Interviewer: The target is a BLUF domain-containing protein from Planctomycetia: MYQRILYTSRATNQISLRNVYDIIHTAHSHNNTLGITGALLFMDGYFIQMLEGLPIAVQTRFARIQRDRRHYDINVRIDEQTTSLAFPLEFMALRAGAEIDPDVLREHRYEPGLPADRYDGEQIKSFMMSCFAEPVLA

The starting design is a 79-residue minibinder: SREKILKAIREKIEKIARRRNRKIKNLEVDVEVLDYFYKYYNEKVKVDPYLALAEVTLIVGGKVIDTYETTAQVKVPVN

Folding the sequences together gives this model.
Amino acid sequence: MYQRILYTSRATNQISLRNVYDIIHTAHSHNNTLGITGALLFMDGYFIQMLEGLPIAVQTRFARIQRDRRHYDINVRIDEQTTSLAFPLEFMALRAGAEIDPDVLREHRYEPGLPADRYDGEQIKSFMMSCFAEPVLA
Amino acid sequence: SREKILKAIREKIEKIARRRNRKIKNLEVDVEVLDYFYKYYNEKVKVDPYLALAEVTLIVGGKVIDTYETTAQVKVPVN
Repeated sequence: MYQRILYTSRATNQISLRNVYDIIHTAHSHNNTLGITGALLFMDGYFIQMLEGLPIAVQTRFARIQRDRRHYDINVRIDEQTTSLAFPLEFMALRAGAEIDPDVLREHRYEPGLPADRYDGEQIKSFMMSCFAEPVLA
Repeated sequence: SREKILKAIREKIEKIARRRNRKIKNLEVDVEVLDYFYKYYNEKVKVDPYLALAEVTLIVGGKVIDTYETTAQVKVPVN
């Protein structure tokens, strides 16, 4: 039984895509060691992240994420148990806003920050899954 | 090899840029790969996955119309 946490947060003004890339590079091996999988979107000054793995590992990692000064306004959108992983191969996939297919943004009626009064957790999970899907070319 | 990886990264990032801008006539896309690294996957796979960081410059009629940074995950077949 795995735990899944999906949260949104606001990046501080000092955070660039290069900083996020470096964070993923540094954290990648630690996530492998801890069995933490998931995905991170960085777009419009917001983080949207899903963490999956054994409950103790996920809870420990999320506690550290909550203390990270590089973001604020952390809002948990999903916290659930699951028997399957949404991102089973990734010790943290990363996509920036410039990588996202505009059709995905339109289909999901994307708004920066995915405001809680307009998006529930399952809608955000569906959006993330679409953002990380490989497009089929005609 | 390094050149094979860089070629794959540039090709994928250019494809994404053109898809996002498919209404722009005569678009030129310049990709400067800034860095990349090998990613571990949770399972064995037949391709080597890389995460890349790049700067993209969009050009129309000899003029730069946009410059932005992006990432891309690229899968390079194992030799």

Where do they meet?

Designer: The binder's strands lie against a target helix bearing L17, R18, Y21, I24, H25 and H28. A binder loop meets the target's P88 to F91, beside a strand carrying L94, and the binder's first helix faces the target's A98 to D103. All structures and binding effects here are computed, so experiments might show something different.

Interviewer: Take K12R/R19E/L53E. Binder K12 forms a salt bridge with target E134, R19 pairs with target D101 and D103, and L53 rests on target L17, R18 and Y21. How would this variant fare against the starting baseline?

Designer: Likely far worse. No reliable pose emerges. Acid facing aspartates and charge in a hydrophobic contact are both plausible causes, but neither is isolated.

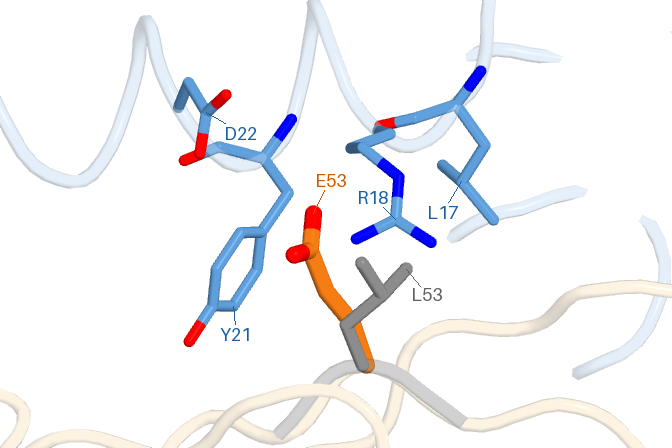
L53E overlaid on the earlier pose near target L17, R18, Y21 and D22, with the old side chain gray, the new one orange and target residues blue. Each close-up shows one of several predicted models, with close polar atoms joined by dashes; the description keeps to bonds found in a majority of the models.

Interviewer: Binder A52 only grazes target Y21. What happens to binding with A52V?

Designer: Predicted binding decreases. Valine still just brushes Y21, while binder N42 loses its hydrogen bonds to the target's P88 and L89 backbone. The extra bulk may shift the binder, though the local contacts don't show how.

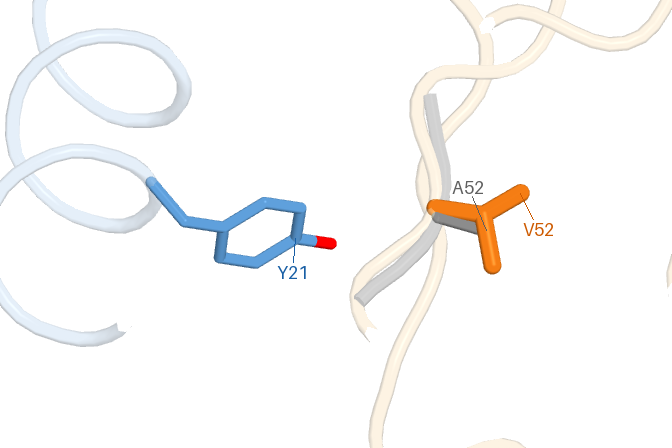
A52V beside target Y21.

Interviewer: Binder T70 sits at the fringe of target L17, A98 and E99. Is T70S an upgrade or a downgrade?

Designer: A predicted downgrade. Serine stays marginally near L17 and E99, which explains little. Threonine's branched side chain may support the binder's strand better.

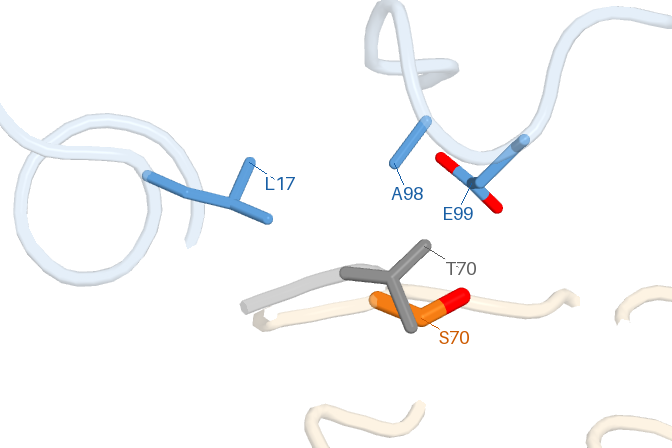
T70S near target L17, A98 and E99.

Interviewer: Does R19V/N42W/A52V help or hurt? Binder R19 pairs with the target's aspartates, A52 skims target Y21, and N42 lies on target L89 and F91, hydrogen bonding to the P88 and L89 backbone.

Designer: It hurts badly in the prediction. V19 trades the salt bridges for contact with target L137, W42 keeps the packing without the hydrogen bonds, and V52 remains peripheral. A52V is unfavorable alone, and the lost polar contacts may add to that.

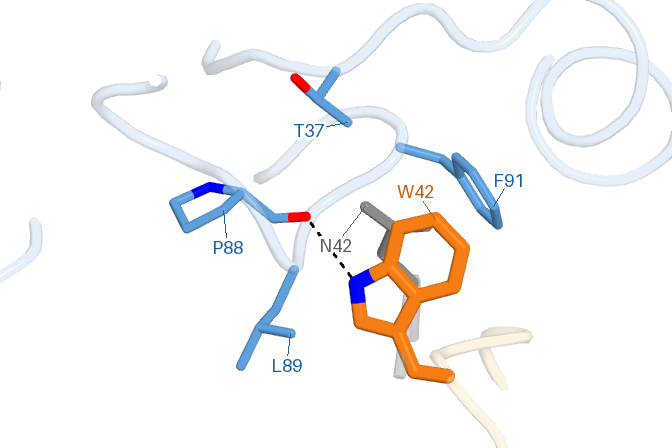
N42W among target T37, P88, L89 and F91.

Interviewer: Binder Y36 hydrogen bonds to target Y21 through its own backbone. How would Y36W compare with the baseline?

Designer: Likely on par. Tryptophan keeps that bond, presumably because it doesn't involve the side chain.

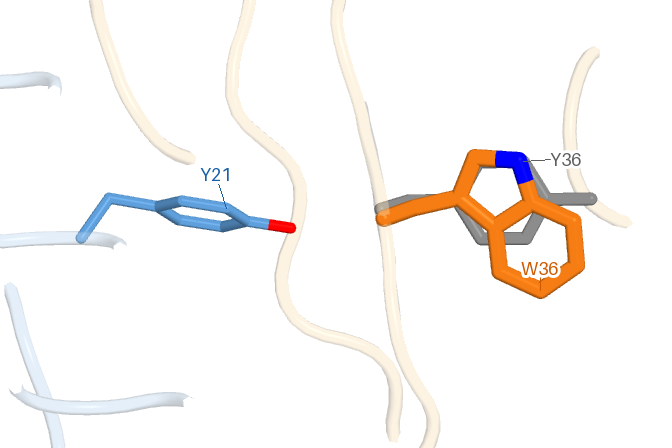
Y36W next to target Y21.

Interviewer: Binder F37 lies across target Y21, I24 and H25. What does F37A do to binding?

Designer: Predicted binding drops sharply. Alanine touches H25 and makes a backbone hydrogen bond to Y21, but loses the packing against Y21 and I24. The neighboring binder loop also loses hydrogen bonds. A large side chain here probably seats the binder on the target helix.

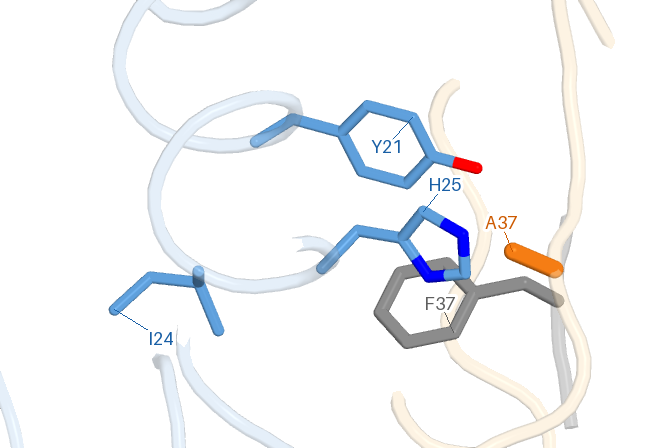
F37A facing target Y21, I24 and H25.

Interviewer: Binder R22 forms a salt bridge with target D103. Is R22F a step up or down?

Designer: Neither; the prediction is a sideways move. Phenylalanine finds no lasting contact, so the bridge seems dispensable, as solvent-exposed charge pairs often are.

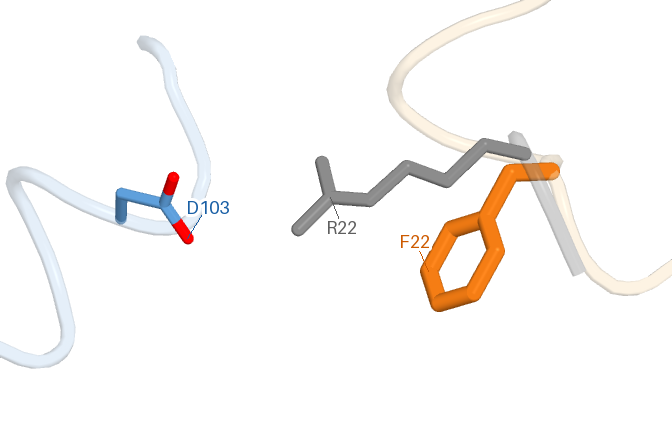
R22F near target D103.

Interviewer: Consider F37Y/K39Y/L51I. Binder F37 covers target Y21, I24 and H25, K39 rests on target H28 and pairs with E90, and L51 contacts target Y21 and L94. Help or hurt?

Designer: It is predicted to hurt a great deal. Y37 hydrogen bonds to the target helix backbone, Y39 keeps H28 and hydrogen bonds to E90, and I51 adds target I24. However, binder R20 loses its bonds to the target's A98 and I100 backbone. The pose may shift, but no single replacement can be blamed.

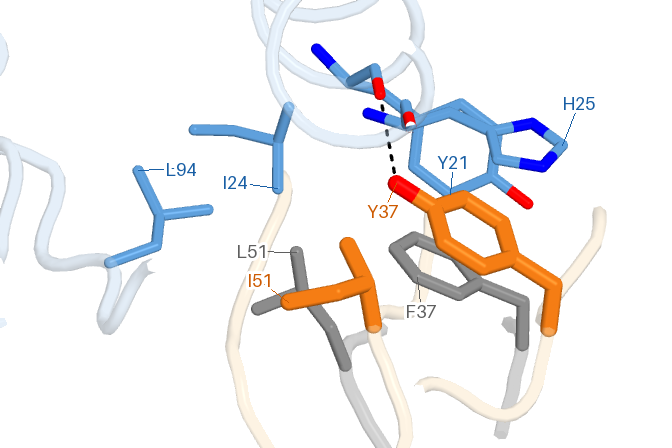
F37Y and L51I with target Y21, I24, H25 and L94.

Interviewer: Binder N42 sits on target L89 and F91 and bonds to the P88 and L89 backbone. How would N42K fare?

Designer: Probably level with the baseline. Lysine gives up the P88 bond but retains the backbone pairing with L89 and, plausibly through its long carbon chain, the packing.

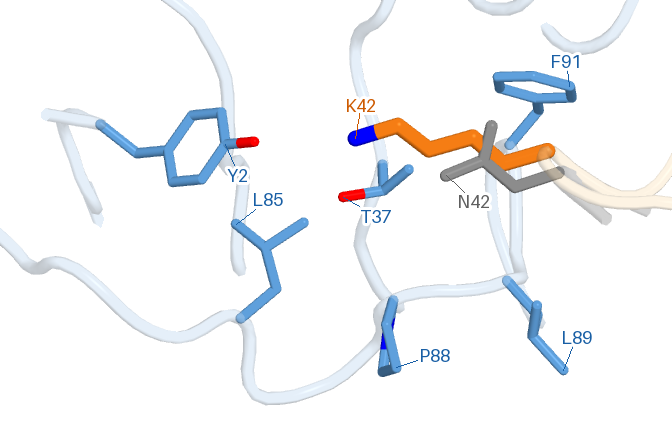
N42K near target P88, L89 and F91.

Interviewer: Binder L51 contacts target Y21 and L94. What happens with L51V?

Designer: Binding is expected to weaken. Valine keeps Y21 but misses L94, and binder Y40 comes away from target H28. Leucine's reach probably helps fill this hydrophobic space.

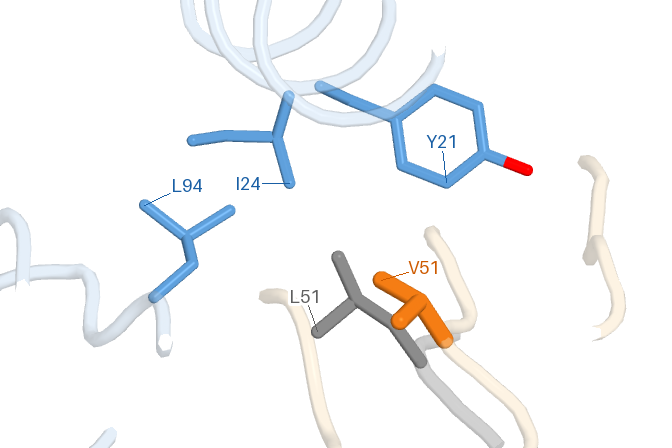
L51V beside target Y21, I24 and L94.

Interviewer: Is F37Y/N42K/L53Y an upgrade or a downgrade? Binder F37 lies on target Y21, I24 and H25, N42 on the target's P88 to F91 loop, and L53 on target L17, R18 and Y21.

Designer: A predicted upgrade, and all three replacements enter the baseline. Y37 packs against Y21 and H25 and hydrogen bonds to the H25 backbone, K42 holds L89 and F91, and Y53 covers the same residues as leucine. Binder D35 gains a salt bridge with target R18. N42K is neutral alone, which points toward the tyrosines, but neither is isolated, and F37Y also appears in an unfavorable combination.

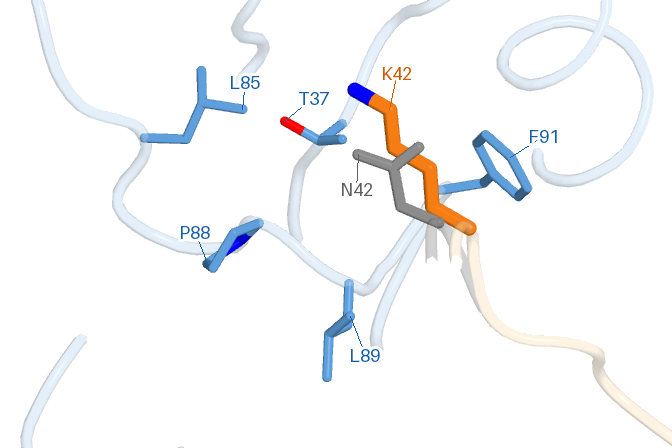
N42K with target T37, L85, P88, L89 and F91.

Interviewer: Binder R20 touches target A98 and P102 and hydrogen bonds to the A98 and I100 backbone. Does R20K help or hurt?

Designer: Neither, by prediction, so arginine stays. Lysine loses the I100 bond but keeps the rest, suggesting that either long, basic side chain serves.

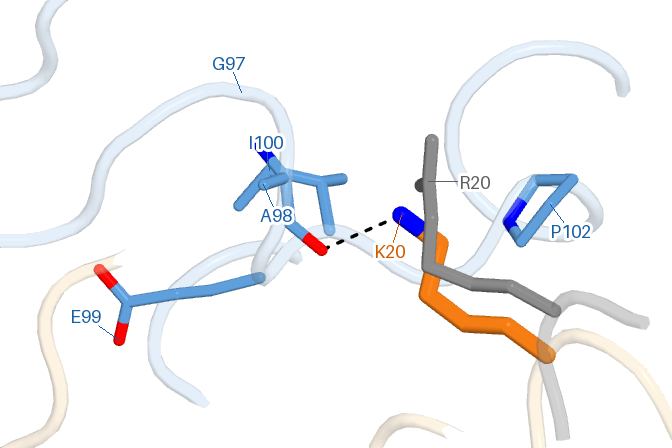
R20K near target A98, I100 and P102.

Interviewer: Binder Y40 contacts target H28, N32 and F91, with a hydrogen bond to N32 and another from its backbone to H28. How would Y40P compare?

Designer: Likely better, and it joins the baseline. Proline keeps only the H28 packing and backbone bond, while binder Q73 gains contact with target A93 and a bond to the L94 backbone. Proline may stiffen the loop in a shape that suits the site.

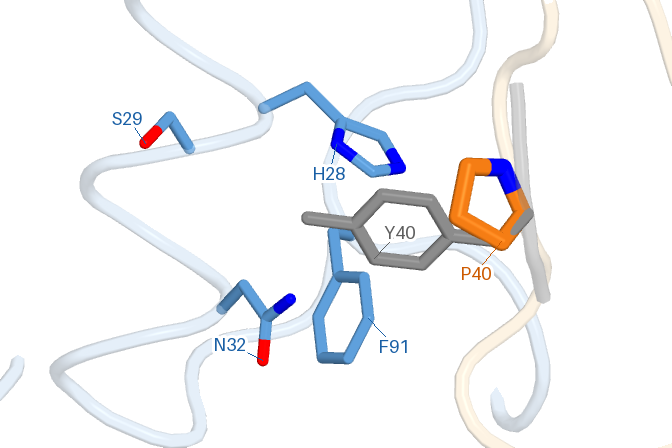
Y40P by target H28, S29, N32 and F91.

Interviewer: Binder E43 touches target L89, A52 grazes target Y21, and T70 skims target L17, A98 and E99. What does E43W/A52I/T70Y do?

Designer: Predicted binding falls steeply. W43 adds target P88, Y70 packs against and bonds to E99, and I52 stays marginal, but binder L51 loses target L94. Added bulk may displace the strands, which would fit A52V, though the effects can't be separated.

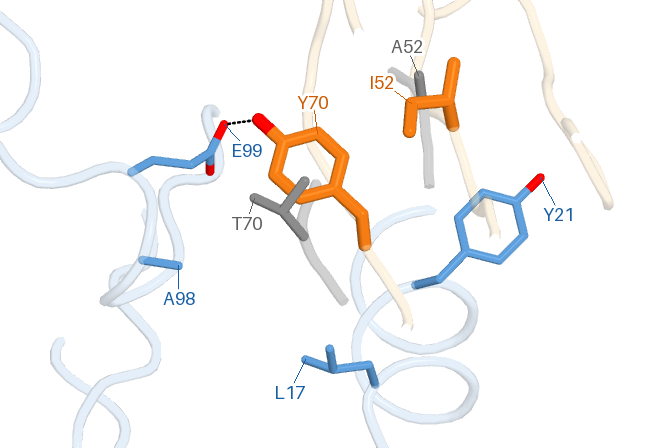
T70Y and A52I near target L17, Y21, A98 and E99.

Interviewer: Binder T71 nestles against target L17, Y21 and L94 and hydrogen bonds to E99. Is T71M a step up or down?

Designer: Down, in the prediction. Methionine also reaches target V20 and I24, but the E99 bond disappears and binder Y68 leaves target A98. A compact side chain with a hydroxyl seems to fit better.

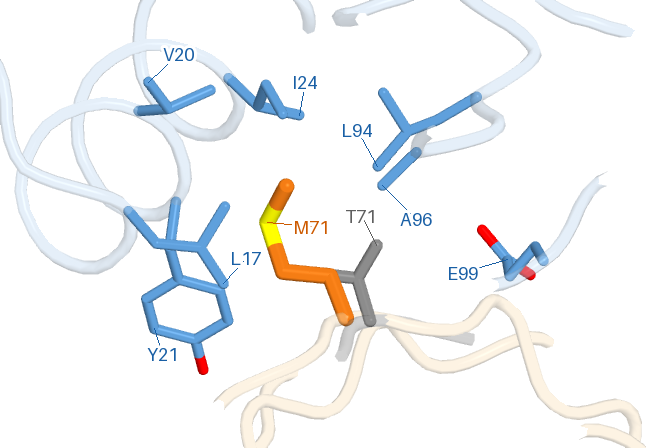
T71M among target L17, V20, Y21, I24, L94 and E99.

Interviewer: Does Y37R/K39M/E69D help or hurt? Binder Y37 packs against and bonds to target Y21 and H25. K39 touches target I24 and H28, pairs with E90 and bonds to the M92 backbone. E69 is barely in reach of target L17 and A98.

Designer: It is expected to hurt. R37 keeps the packing and pairs with target D22, but approaches the positive R18. M39 lies on target I24, H25 and H28 without lysine's polar bonds, and D69 contacts L17. Repulsion may contribute, as may binder L51 losing target L94.

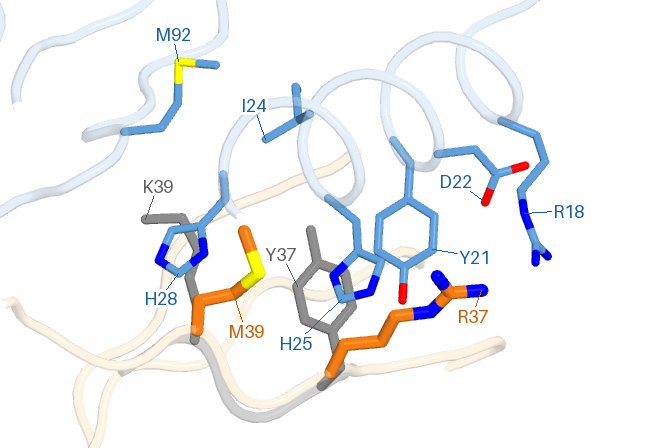
Y37R and K39M with target R18, Y21, D22, H25 and H28.

Interviewer: Binder K42 holds target L89 and F91, Y53 covers target L17, R18 and Y21, and Q73 touches target A93 and bonds to E90 and the L94 backbone. How would K42M/Y53F/Q73N fare?

Designer: Likely worse. M42 keeps L89 but swaps F91 for target T37 and E90, while F53 keeps the same partners. The shorter N73 retains the L94 bond, loses A93 and bonds to target E99 in place of E90. Any of these replacements could be responsible.

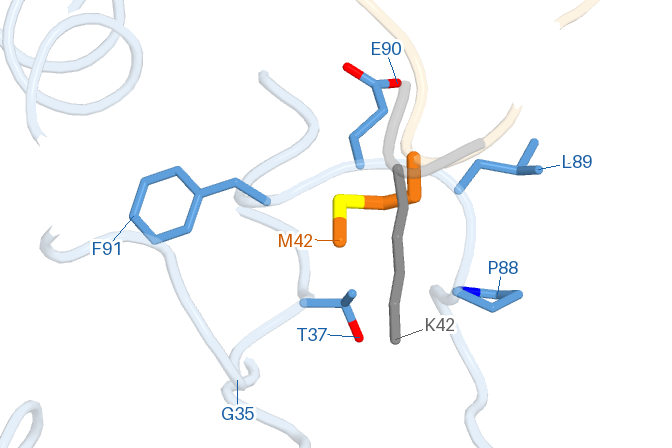
K42M near target T37, L89, E90 and F91.

Interviewer: What happens with Y37M/K39L/Y41W? Binder Y37 packs against and bonds to target Y21 and H25, K39 links target I24 and H28 with E90 and M92, and Y41 rests on target L89 and E90.

Designer: Predicted binding stays put, and so does the baseline. M37 still covers Y21 and H25, L39 lies on target I24, H25 and H28, and W41 keeps its partners. The polar bonds from binder positions 37 and 39 vanish, so hydrophobic coverage can apparently substitute, at least in this combination.

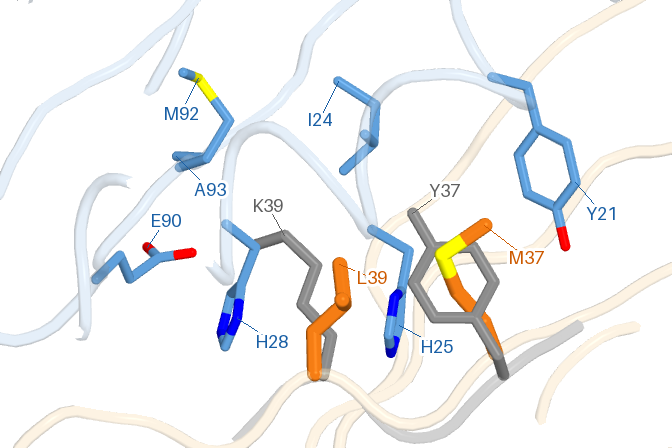
K39L and Y37M with target Y21, I24, H25, H28 and E90.

Interviewer: Which design comes out best overall?

Designer: The one carrying F37Y/Y40P/N42K/L53Y, predicted to bind far better than the start, with a confidently modelled interface: SREKILKAIREKIEKIARRRNRKIKNLEVDVEVLDYYYKPYKEKVKVDPYLAYAEVTLIVGGKVIDTYETTAQVKVPVN

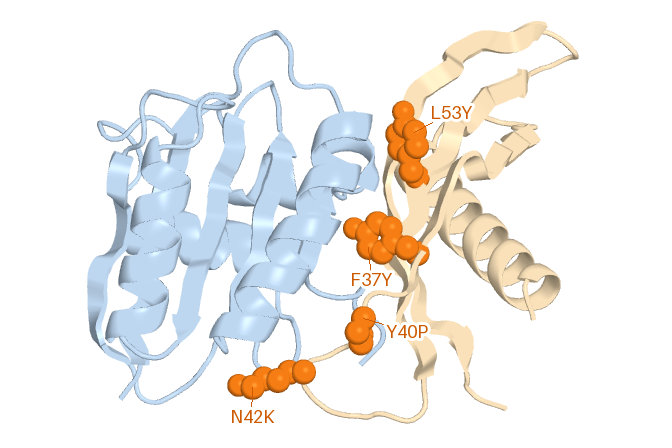
The final complex, with the target pale blue, the binder pale orange and side chains that differ from the start as orange spheres.

Interviewer: What does this target want from a binder?

Designer: The predictions favor covering the target helix around Y21. On the binder, that means a large, uncharged side chain at 37, leucine at 51 reaching target L94, a hydrophobic or aromatic residue such as tyrosine at 53, and threonine at 71 bonding to target E99. In the binder loop, they favor proline at 40 against target H28 and backbone pairing between position 42 and target L89. The best design also keeps binder R19 and R20 facing the target's A98 to D103, and Q73 reaching target E90 and L94.

Binder positions 22 and 36 tolerate the replacements tried. The predictions disfavor shrinking 37 or 51, enlarging 52 or 71, and replacing T70. Acid at 19 or 53 is suspect, though seen only in combination. Extra contacts tend not to pay when they come with losses elsewhere in the interface.